Exploring a helical surface of a bacterial phasin domain with a minibinder

The surface this binder covers is made of helices, where leucine, valine, alanine and other nonpolar side chains lie among polar and charged ones. It belongs to a bacterial phasin domain-containing protein, and the binder is a 63-residue miniprotein with three helices.

Target sequence: MTTTKTQTAIPTFPKFDPEALVALHRANLETWFQAQKILFDYVQTLTRRQAELVNELFARAESFLKGADAKKQPQAYVEEAKQAIEKAMAEAKEAVDLGLKAQAEVVDLFVKRAAANLDEVKKFAA

Starting binder sequence: DAELAEEALEAVDDGDEEAFKRTFRELFERNGGEGNPFWFEIVAKMFYFTFKQVRKLFRRKRQ

In silico complex, binder last:
């Protein structure tokens, strides 16, 4: 607590310290870039998973059709379609869950920045 | 669920993104998906684009 003796100073109006204001703005800007990185990483993850899903669905369809020139029974087509749907829905659920996680991380980042900003302002008001 | 999936794929073939999203939403919710309107919209659009591209690749491969 080497700098907490502000209680003995003039207690009326918050001090206008230009260096402290610049530091506060710099911290806010850094928080903005951190949030953008979280969202960018999410987009990159989604893109990779979608490419993997496309490759898997394409390979399944090609393997299924390659076995015969559509000579398979109707029940086999239904089963293959069902498995593809289940895979797609699992990926869709994961994508939504990852988006909610990214959103929560960004919200937490801004909440912590707001708390730090408030604490800094309180030091000036003391 | 197979009926909804076929309807969704028909919407992709017709180029009707709104019909796809409605059908995809119902299928998603029936499979235990919890709806967040914002994130669901993004994910649904991503899947619509993905299925559209896959259908294009099938047509090109047959040529």
């Amino acid at each position: 607590m080497t700098t907490t003796k502000t209680q003995t100073a003039i207690p009326t109006f918050p001090k206008f310290d230009p260096e402290a204001l610049v530091a506060l703005h710099r911290a806010n800007l850094e928080t903005w870039f951190q949030a953008q990185k979280i969202l960018f990483d999410y987009v990159q993850t989604l893109t990779r998973r979608q490419a993997e899903l496309v490759n898997e669905l394409f390979a399944r369809a090609e393997s299924f059709l390659k076995g015969a020139d559509a000579k398979k029974q109707p029940q086999a087509y239904v089963e293959e379609a069902k498995q593809a749907i289940e895979k797609a829905m699992a990926e869709a659920k994961e994508a939504v869950d990852l988006g909610l996680k990214a959103q929560a991380e960004v919200v937490d980042l801004f909440v912590k920045r707001a708390a730090a900003n408030l604490d800094e302002v309180k030091k000036f008001a003391a | 669920d197979a009926e909804l999936a076929e309807e969704a794929l028909e919407a992709v073939d017709d180029g009707d993104e709104e019909a796809f999203k409605r059908t995809f939403r119902e299928l998603f919710e029936r499979n235990g998906g919890e709806g967040n309107p914002f994130w669901f919209e993004i994910v649904a659009k991503m899947f619509y684009f993905t299925f559209k591209q896959v259908r294009k690749l099938f047509r090109r491969k047959r040529q």

No affinity has been measured here: the structures and binding outcomes are all computed predictions. Every swap is made in the binder, and each candidate is compared with the current lead, initially the starting design.

What happens with tyrosine in place of Asn36, in a loop, and threonine in place of Ile42, in the third helix?

Result: Predicted affinity increases, and this candidate becomes the current lead. Asn36 lies against target Leu100, whereas Tyr36 has no lasting target contact, and neither residue at 42 has one. The binder shifts: its Phe24 moves from target Met89 and Ala92 to Val96, its Leu27 gains Ala92, and its Phe28 gains Leu100, while its Ala5 loosens from Ile85. The benefit may come from this repositioning.

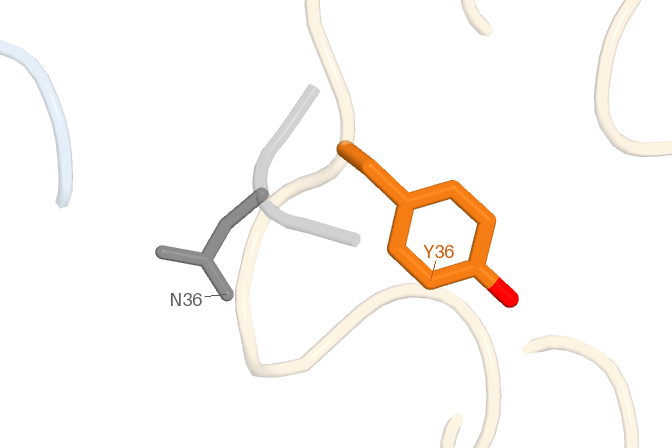
Tyrosine in place of Asn36, with the old binder overlaid on the new pose, old side chain gray and new orange; target residues, blue in close-ups, are too distant to appear. Each close-up shows one of several predicted models, with close polar atoms joined by dashes; the text follows the consensus of the predictions, so the two can differ.

How does the binder fare with tyrosine in place of Phe28, in the second helix, and arginine in place of Phe47, in the third?

Result: It is predicted to bind far worse, with no reliable placement on the target. In the lead, Phe28 touches target Val96 and Leu100, and Phe47 rests against Gln50, Glu91, Ala92 and Ala95. Burying a new hydroxyl or charge could be costly, and either swap may be responsible.

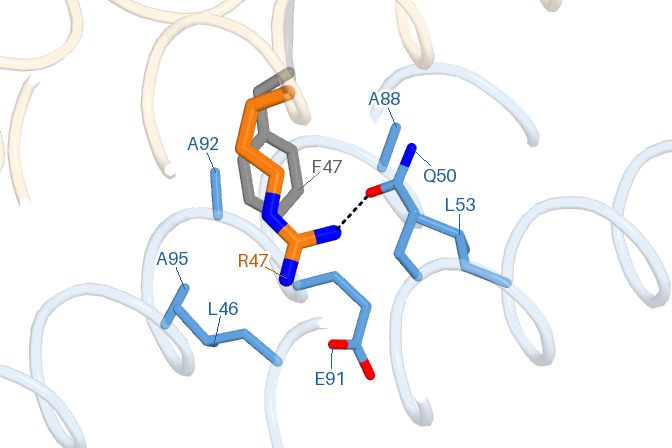
Arginine in place of Phe47, with target Gln50, Glu91, Ala92 and Ala95.

What about isoleucine in place of Phe58 and lysine in place of Arg60, late in the third helix?

Result: Predicted affinity decreases. Phe58 spans target Ala61, Glu80 and Ala81, but the smaller isoleucine keeps only Ala81. Lys60 loses arginine's contact with target Tyr77, which binder Lys61 picks up. Reduced coverage of this patch is a plausible cause.

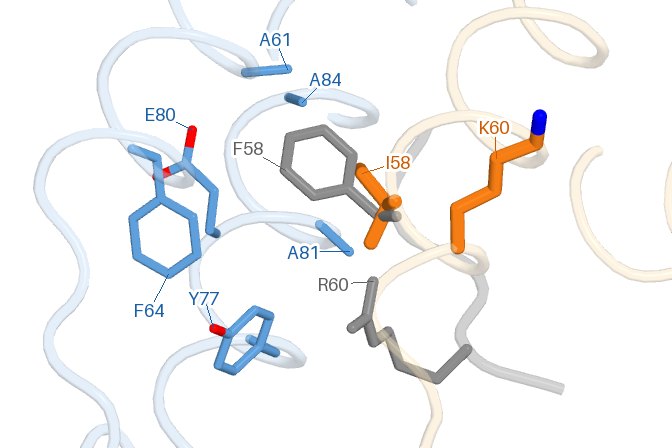
Isoleucine in place of Phe58 and lysine in place of Arg60, with target Ala61, Tyr77, Glu80 and Ala81.

What follows from asparagine in place of Phe47 and methionine in place of Phe51, a helical turn apart?

Result: The pair is predicted to impair binding severely, leaving the binding position uncertain. The lead's Phe51 covers target Ile85, Ala88 and Met89, beside the patch under Phe47. A small amide and a flexible chain probably cannot replace these broad nonpolar rings.

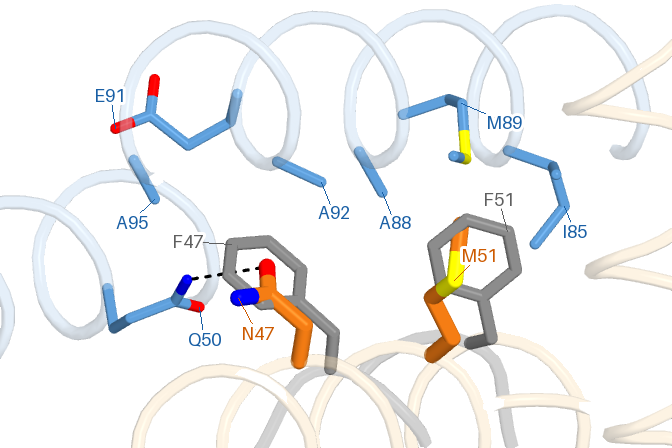
Asparagine in place of Phe47 and methionine in place of Phe51, with target Ile85, Ala88, Met89 and Ala92.

And with isoleucine in place of Phe47 and valine in place of Phe51?

Result: Predicted affinity falls sharply, and no dependable pose emerges. Both replacements are hydrophobic, so that property alone seems insufficient. Short, branched side chains may fail to reach target Ala88, Ala92 and Ala95, and they also favor helices less.

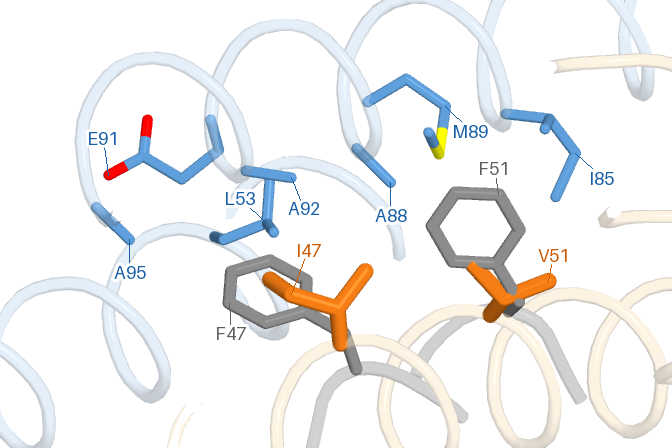
Isoleucine in place of Phe47 and valine in place of Phe51, with target Ile85, Ala88, Ala92 and Ala95.

What is the effect of glutamate in place of Phe47 and alanine in place of Val54, also in the third helix?

Result: This candidate is predicted to bind much worse, and its placement is unresolved. Glutamate would bring a negative charge near target Glu91, while alanine would shrink the side chain that meets target Leu57 and Ile85. Both could contribute.

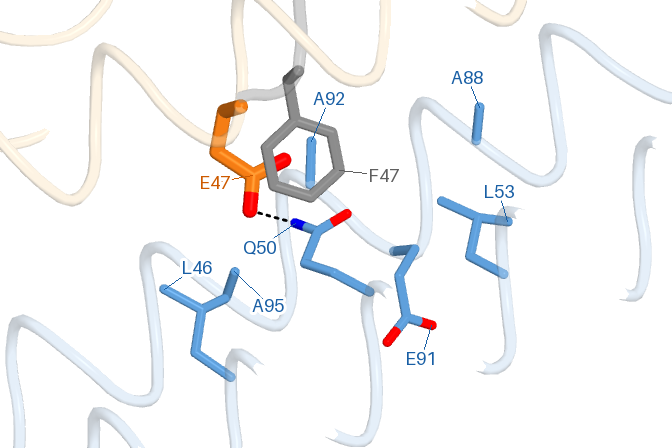
Glutamate in place of Phe47, with target Gln50, Glu91, Ala92 and Ala95.

How does the third helix respond to arginine in place of Leu57 and lysine in place of Arg60?

Result: Predicted affinity is about the same, so the lead stays. Binder Leu57 touches target Phe58 and Ala61; arginine keeps Phe58, gives up Ala61 and forms a salt bridge with Glu62. Lys60 again lets go of target Tyr77. Gains and losses may cancel, and the tolerance of Lys60 here points toward Ile58 as the earlier liability.

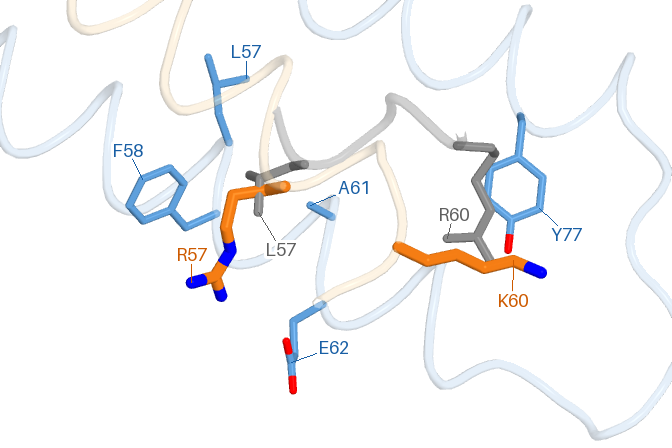
Arginine in place of Leu57 and lysine in place of Arg60, with target Phe58, Ala61, Glu62 and Tyr77.

What comes of tyrosine in place of Ala5, in the first helix, and glutamine in place of Pro37, in the loop?

Result: A large drop in affinity is predicted, with no trustworthy pose. Ala5 only grazes target Ile85 and Met89, and Pro37 only grazes Gln103, so lost contacts explain little. Tyrosine might crowd the interface, or removing proline might loosen the loop.

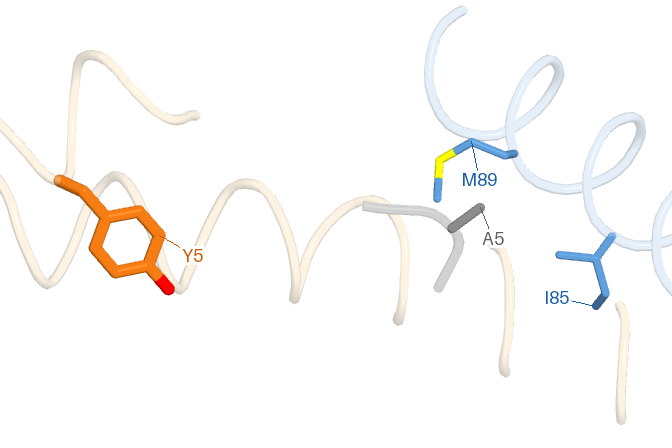
Tyrosine in place of Ala5, overlaid on the earlier pose, with target Ile85 and Met89.

What about phenylalanine in place of Glu34, in the loop, and isoleucine in place of Arg60?

Result: Binding is predicted to be essentially unchanged, and neither swap is kept. Phe34, like the glutamate, merely brushes target Gln103. Position 60 trades target Tyr77 for Ala81, and binder Val43 gains Tyr42. Both swapped positions appear peripheral.

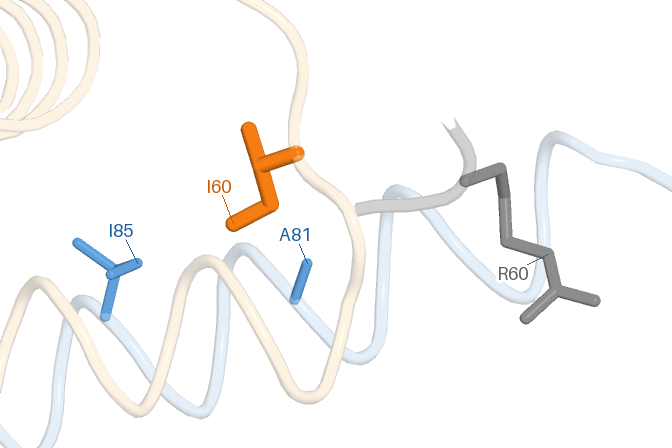
Isoleucine in place of Arg60, with the old binder overlaid on the new pose and target Ala81 and Ile85.

What happens with proline in place of Phe47 and alanine in place of Arg60?

Result: Predicted binding is far worse, and the binder has no clear position. Proline removes the ring that covers target Ala92 and Ala95 and tends to disrupt a helix. Alanine shortens the side chain that reaches target Tyr77, but position 60 has tolerated other changes, making proline the likelier cause.

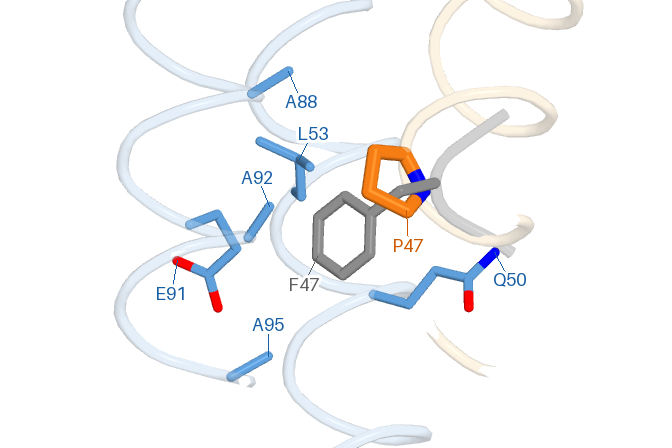
Proline in place of Phe47, with target Gln50, Glu91, Ala92 and Ala95.

How does a candidate do with phenylalanine in place of Asn31, in the second helix, and leucine in place of Met46, in the third?

Result: It is predicted to bind worse. Phe31 keeps asparagine's contact with target Val96 and adds Lys93. Binder Leu46 still meets target Leu46 but loses methionine's contact with Gln50. The longer, unbranched methionine may fit better, though the swaps are not tested separately.

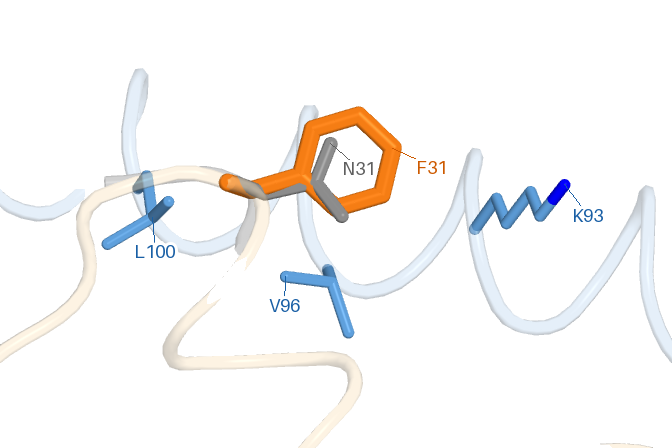
Phenylalanine in place of Asn31, with target Lys93, Val96 and Leu100.

What follows from tyrosine in place of Val43 and isoleucine in place of Arg55, both in the third helix?

Result: Predicted affinity decreases steeply, and the pose becomes uncertain. Val43 sits against target Leu46, where a large ring may not fit. Arg55 makes only glancing contact with target Ala81, although replacing it could affect the binder's own helix.

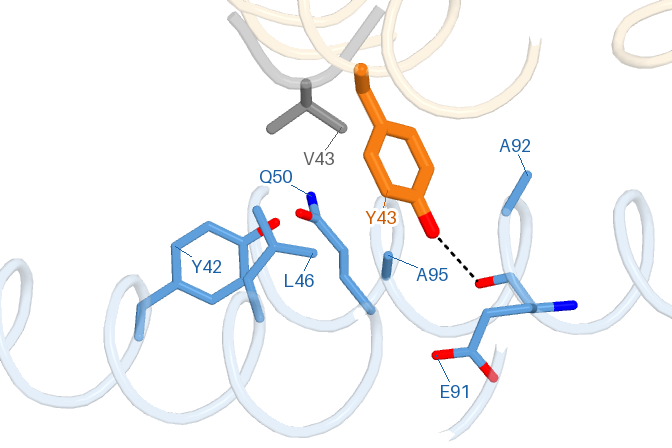
Tyrosine in place of Val43, with target Tyr42, Leu46, Gln50 and Ala95.

What is the effect of aspartate in place of Ala2 and valine in place of Ala5, in the first helix?

Result: These swaps are predicted to improve binding, and both enter the current lead. Valine turns alanine's marginal contact with target Met89 into steady packing. Ala2 has no lasting target contact, while Asp2 lies near the similarly charged target Glu86. The added nonpolar contact may outweigh that repulsion, but neither swap is isolated.

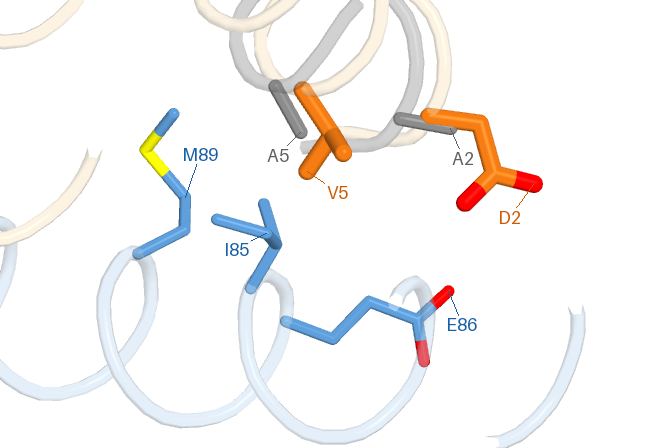
Aspartate in place of Ala2 and valine in place of Ala5, with target Ile85, Glu86 and Met89.

What about valine in place of Asn31 and isoleucine in place of Trp39, early in the third helix?

Result: The candidate is predicted to bind far worse and cannot be placed reliably. In the current lead, Asn31 touches target Lys93, while Trp39 covers Tyr42, Val96, Gly99 and Leu100 and hydrogen-bonds to Gln103. Isoleucine offers neither the broad ring nor its hydrogen-bond donor, a likely part of the loss.

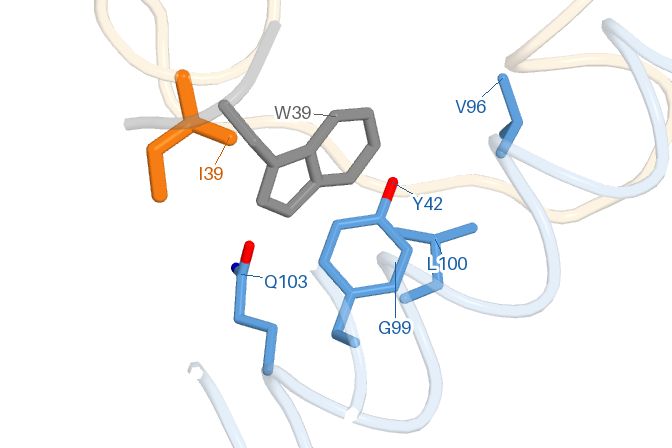
Isoleucine in place of Trp39, overlaid on the earlier pose, with target Tyr42, Val96, Gly99, Leu100 and Gln103.

How does the binder fare with alanine in place of Phe28 and tyrosine in place of Phe58?

Result: Predicted affinity decreases. Alanine loses target Leu100 and only skims Val96, although binder Phe24 gains Ala92. Tyr58 keeps the ring's contacts with target Ala61, Phe64, Glu80, Ala81 and Ala84 and adds a hydrogen bond to Glu80. The lost packing at 28 is therefore the more plausible cause.

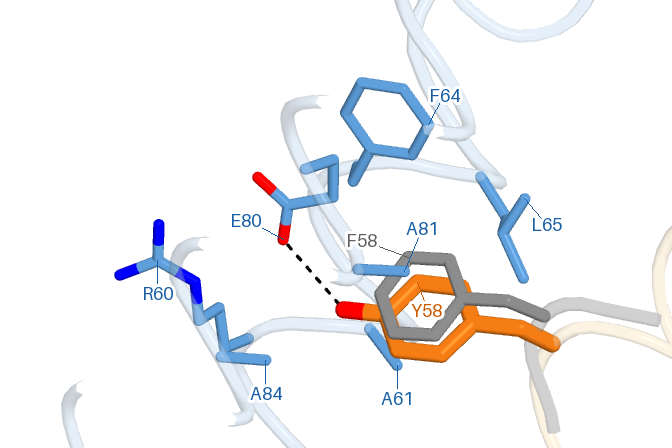
Tyrosine in place of Phe58, with target Ala61, Phe64, Glu80, Ala81 and Ala84.

What comes of serine in place of Phe28 and threonine in place of Trp39?

Result: Together they are predicted to impair binding greatly, with no convincing pose. Both original rings cover target Val96 and Leu100. Small polar replacements would probably leave that nonpolar patch exposed.

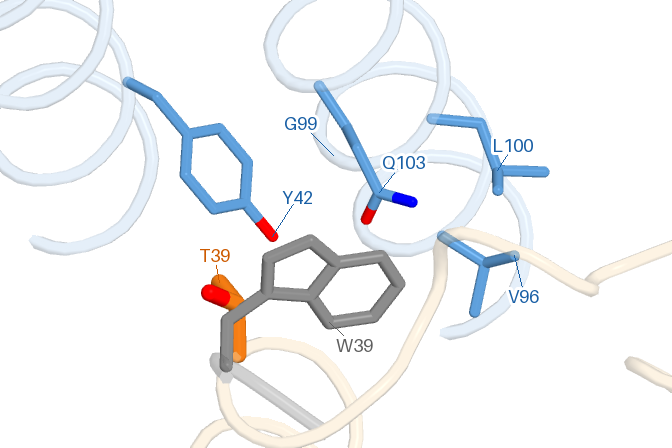
Threonine in place of Trp39, overlaid on the earlier pose, with target Tyr42, Val96, Leu100 and Gln103.

What happens with valine in place of Phe58 and leucine in place of Lys61, near the binder's C-terminus?

Result: Predicted affinity increases, and both swaps join the lead. Valine keeps only target Ala81 from the ring's contacts and adds Ile85. Leu61 retains lysine's contact with target Leu65, drops Tyr77, and takes over Phe64 and Glu80 while also touching Ala81. Leucine may thus fill the vacated space, compensation that the Ile58 candidate lacks.

Elsewhere, binder Val43 gains target Tyr42 and Leu46, binder Met46 gains Thr47, and binder Asp2 no longer lies near Glu86. Binder Phe28 loses target Val96, and binder Asn31 loses Lys93.

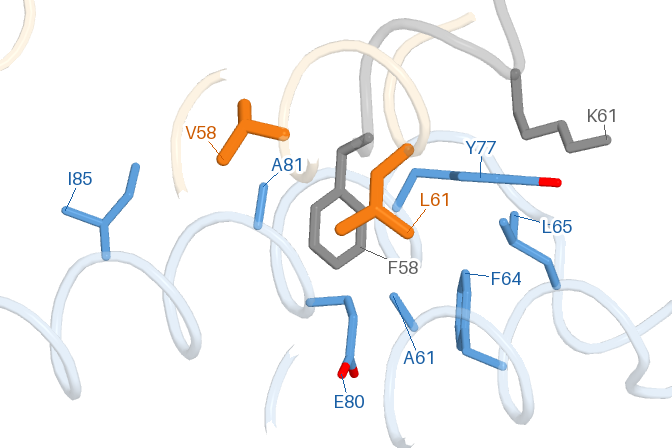
Valine in place of Phe58 and leucine in place of Lys61, with target Phe64, Leu65, Glu80, Ala81 and Ile85.

This candidate is the best overall, carrying Asp2, Val5, Tyr36, Thr42, Val58 and Leu61. It is predicted to bind far better than the starting design, and its interface is modelled with confidence.

Final binder sequence: DDELVEEALEAVDDGDEEAFKRTFRELFERNGGEGYPFWFETVAKMFYFTFKQVRKLVRRLRQ

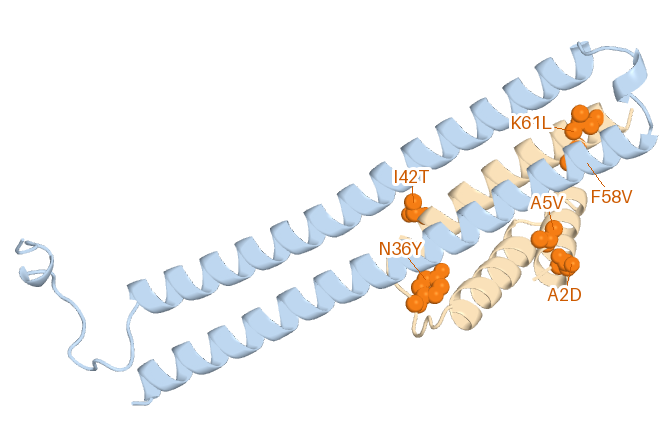
The whole final complex, with the target pale blue, the binder pale orange and side chains that differ from the start as orange spheres.

For this target, the predictions favor a broad nonpolar face centered on the binder's third helix, though paired swaps make each position's role an inference. They favor aromatic rings at binder 47 and 51, over target Ala88, Met89, Ala92 and Ala95, tryptophan at 39 against target Tyr42 and Gly99, and phenylalanine at 28 against target Leu100. Binder Val43, Met46 and Val54 supply smaller nonpolar contacts, and Thr50 hydrogen-bonds to target Gln50.

Toward the edges, the predictions favor valine at binder 5, against target Ile85 and Met89, and valine at 58 paired with leucine at 61, which covers target Phe64 and Leu65. Binder positions 34, 57 and 60 appear more permissive. The changes to avoid are replacing the central rings with small, charged or helix-breaking residues, shrinking 58 without covering the space it leaves, and, more tentatively, putting bulky rings at 5 or 43.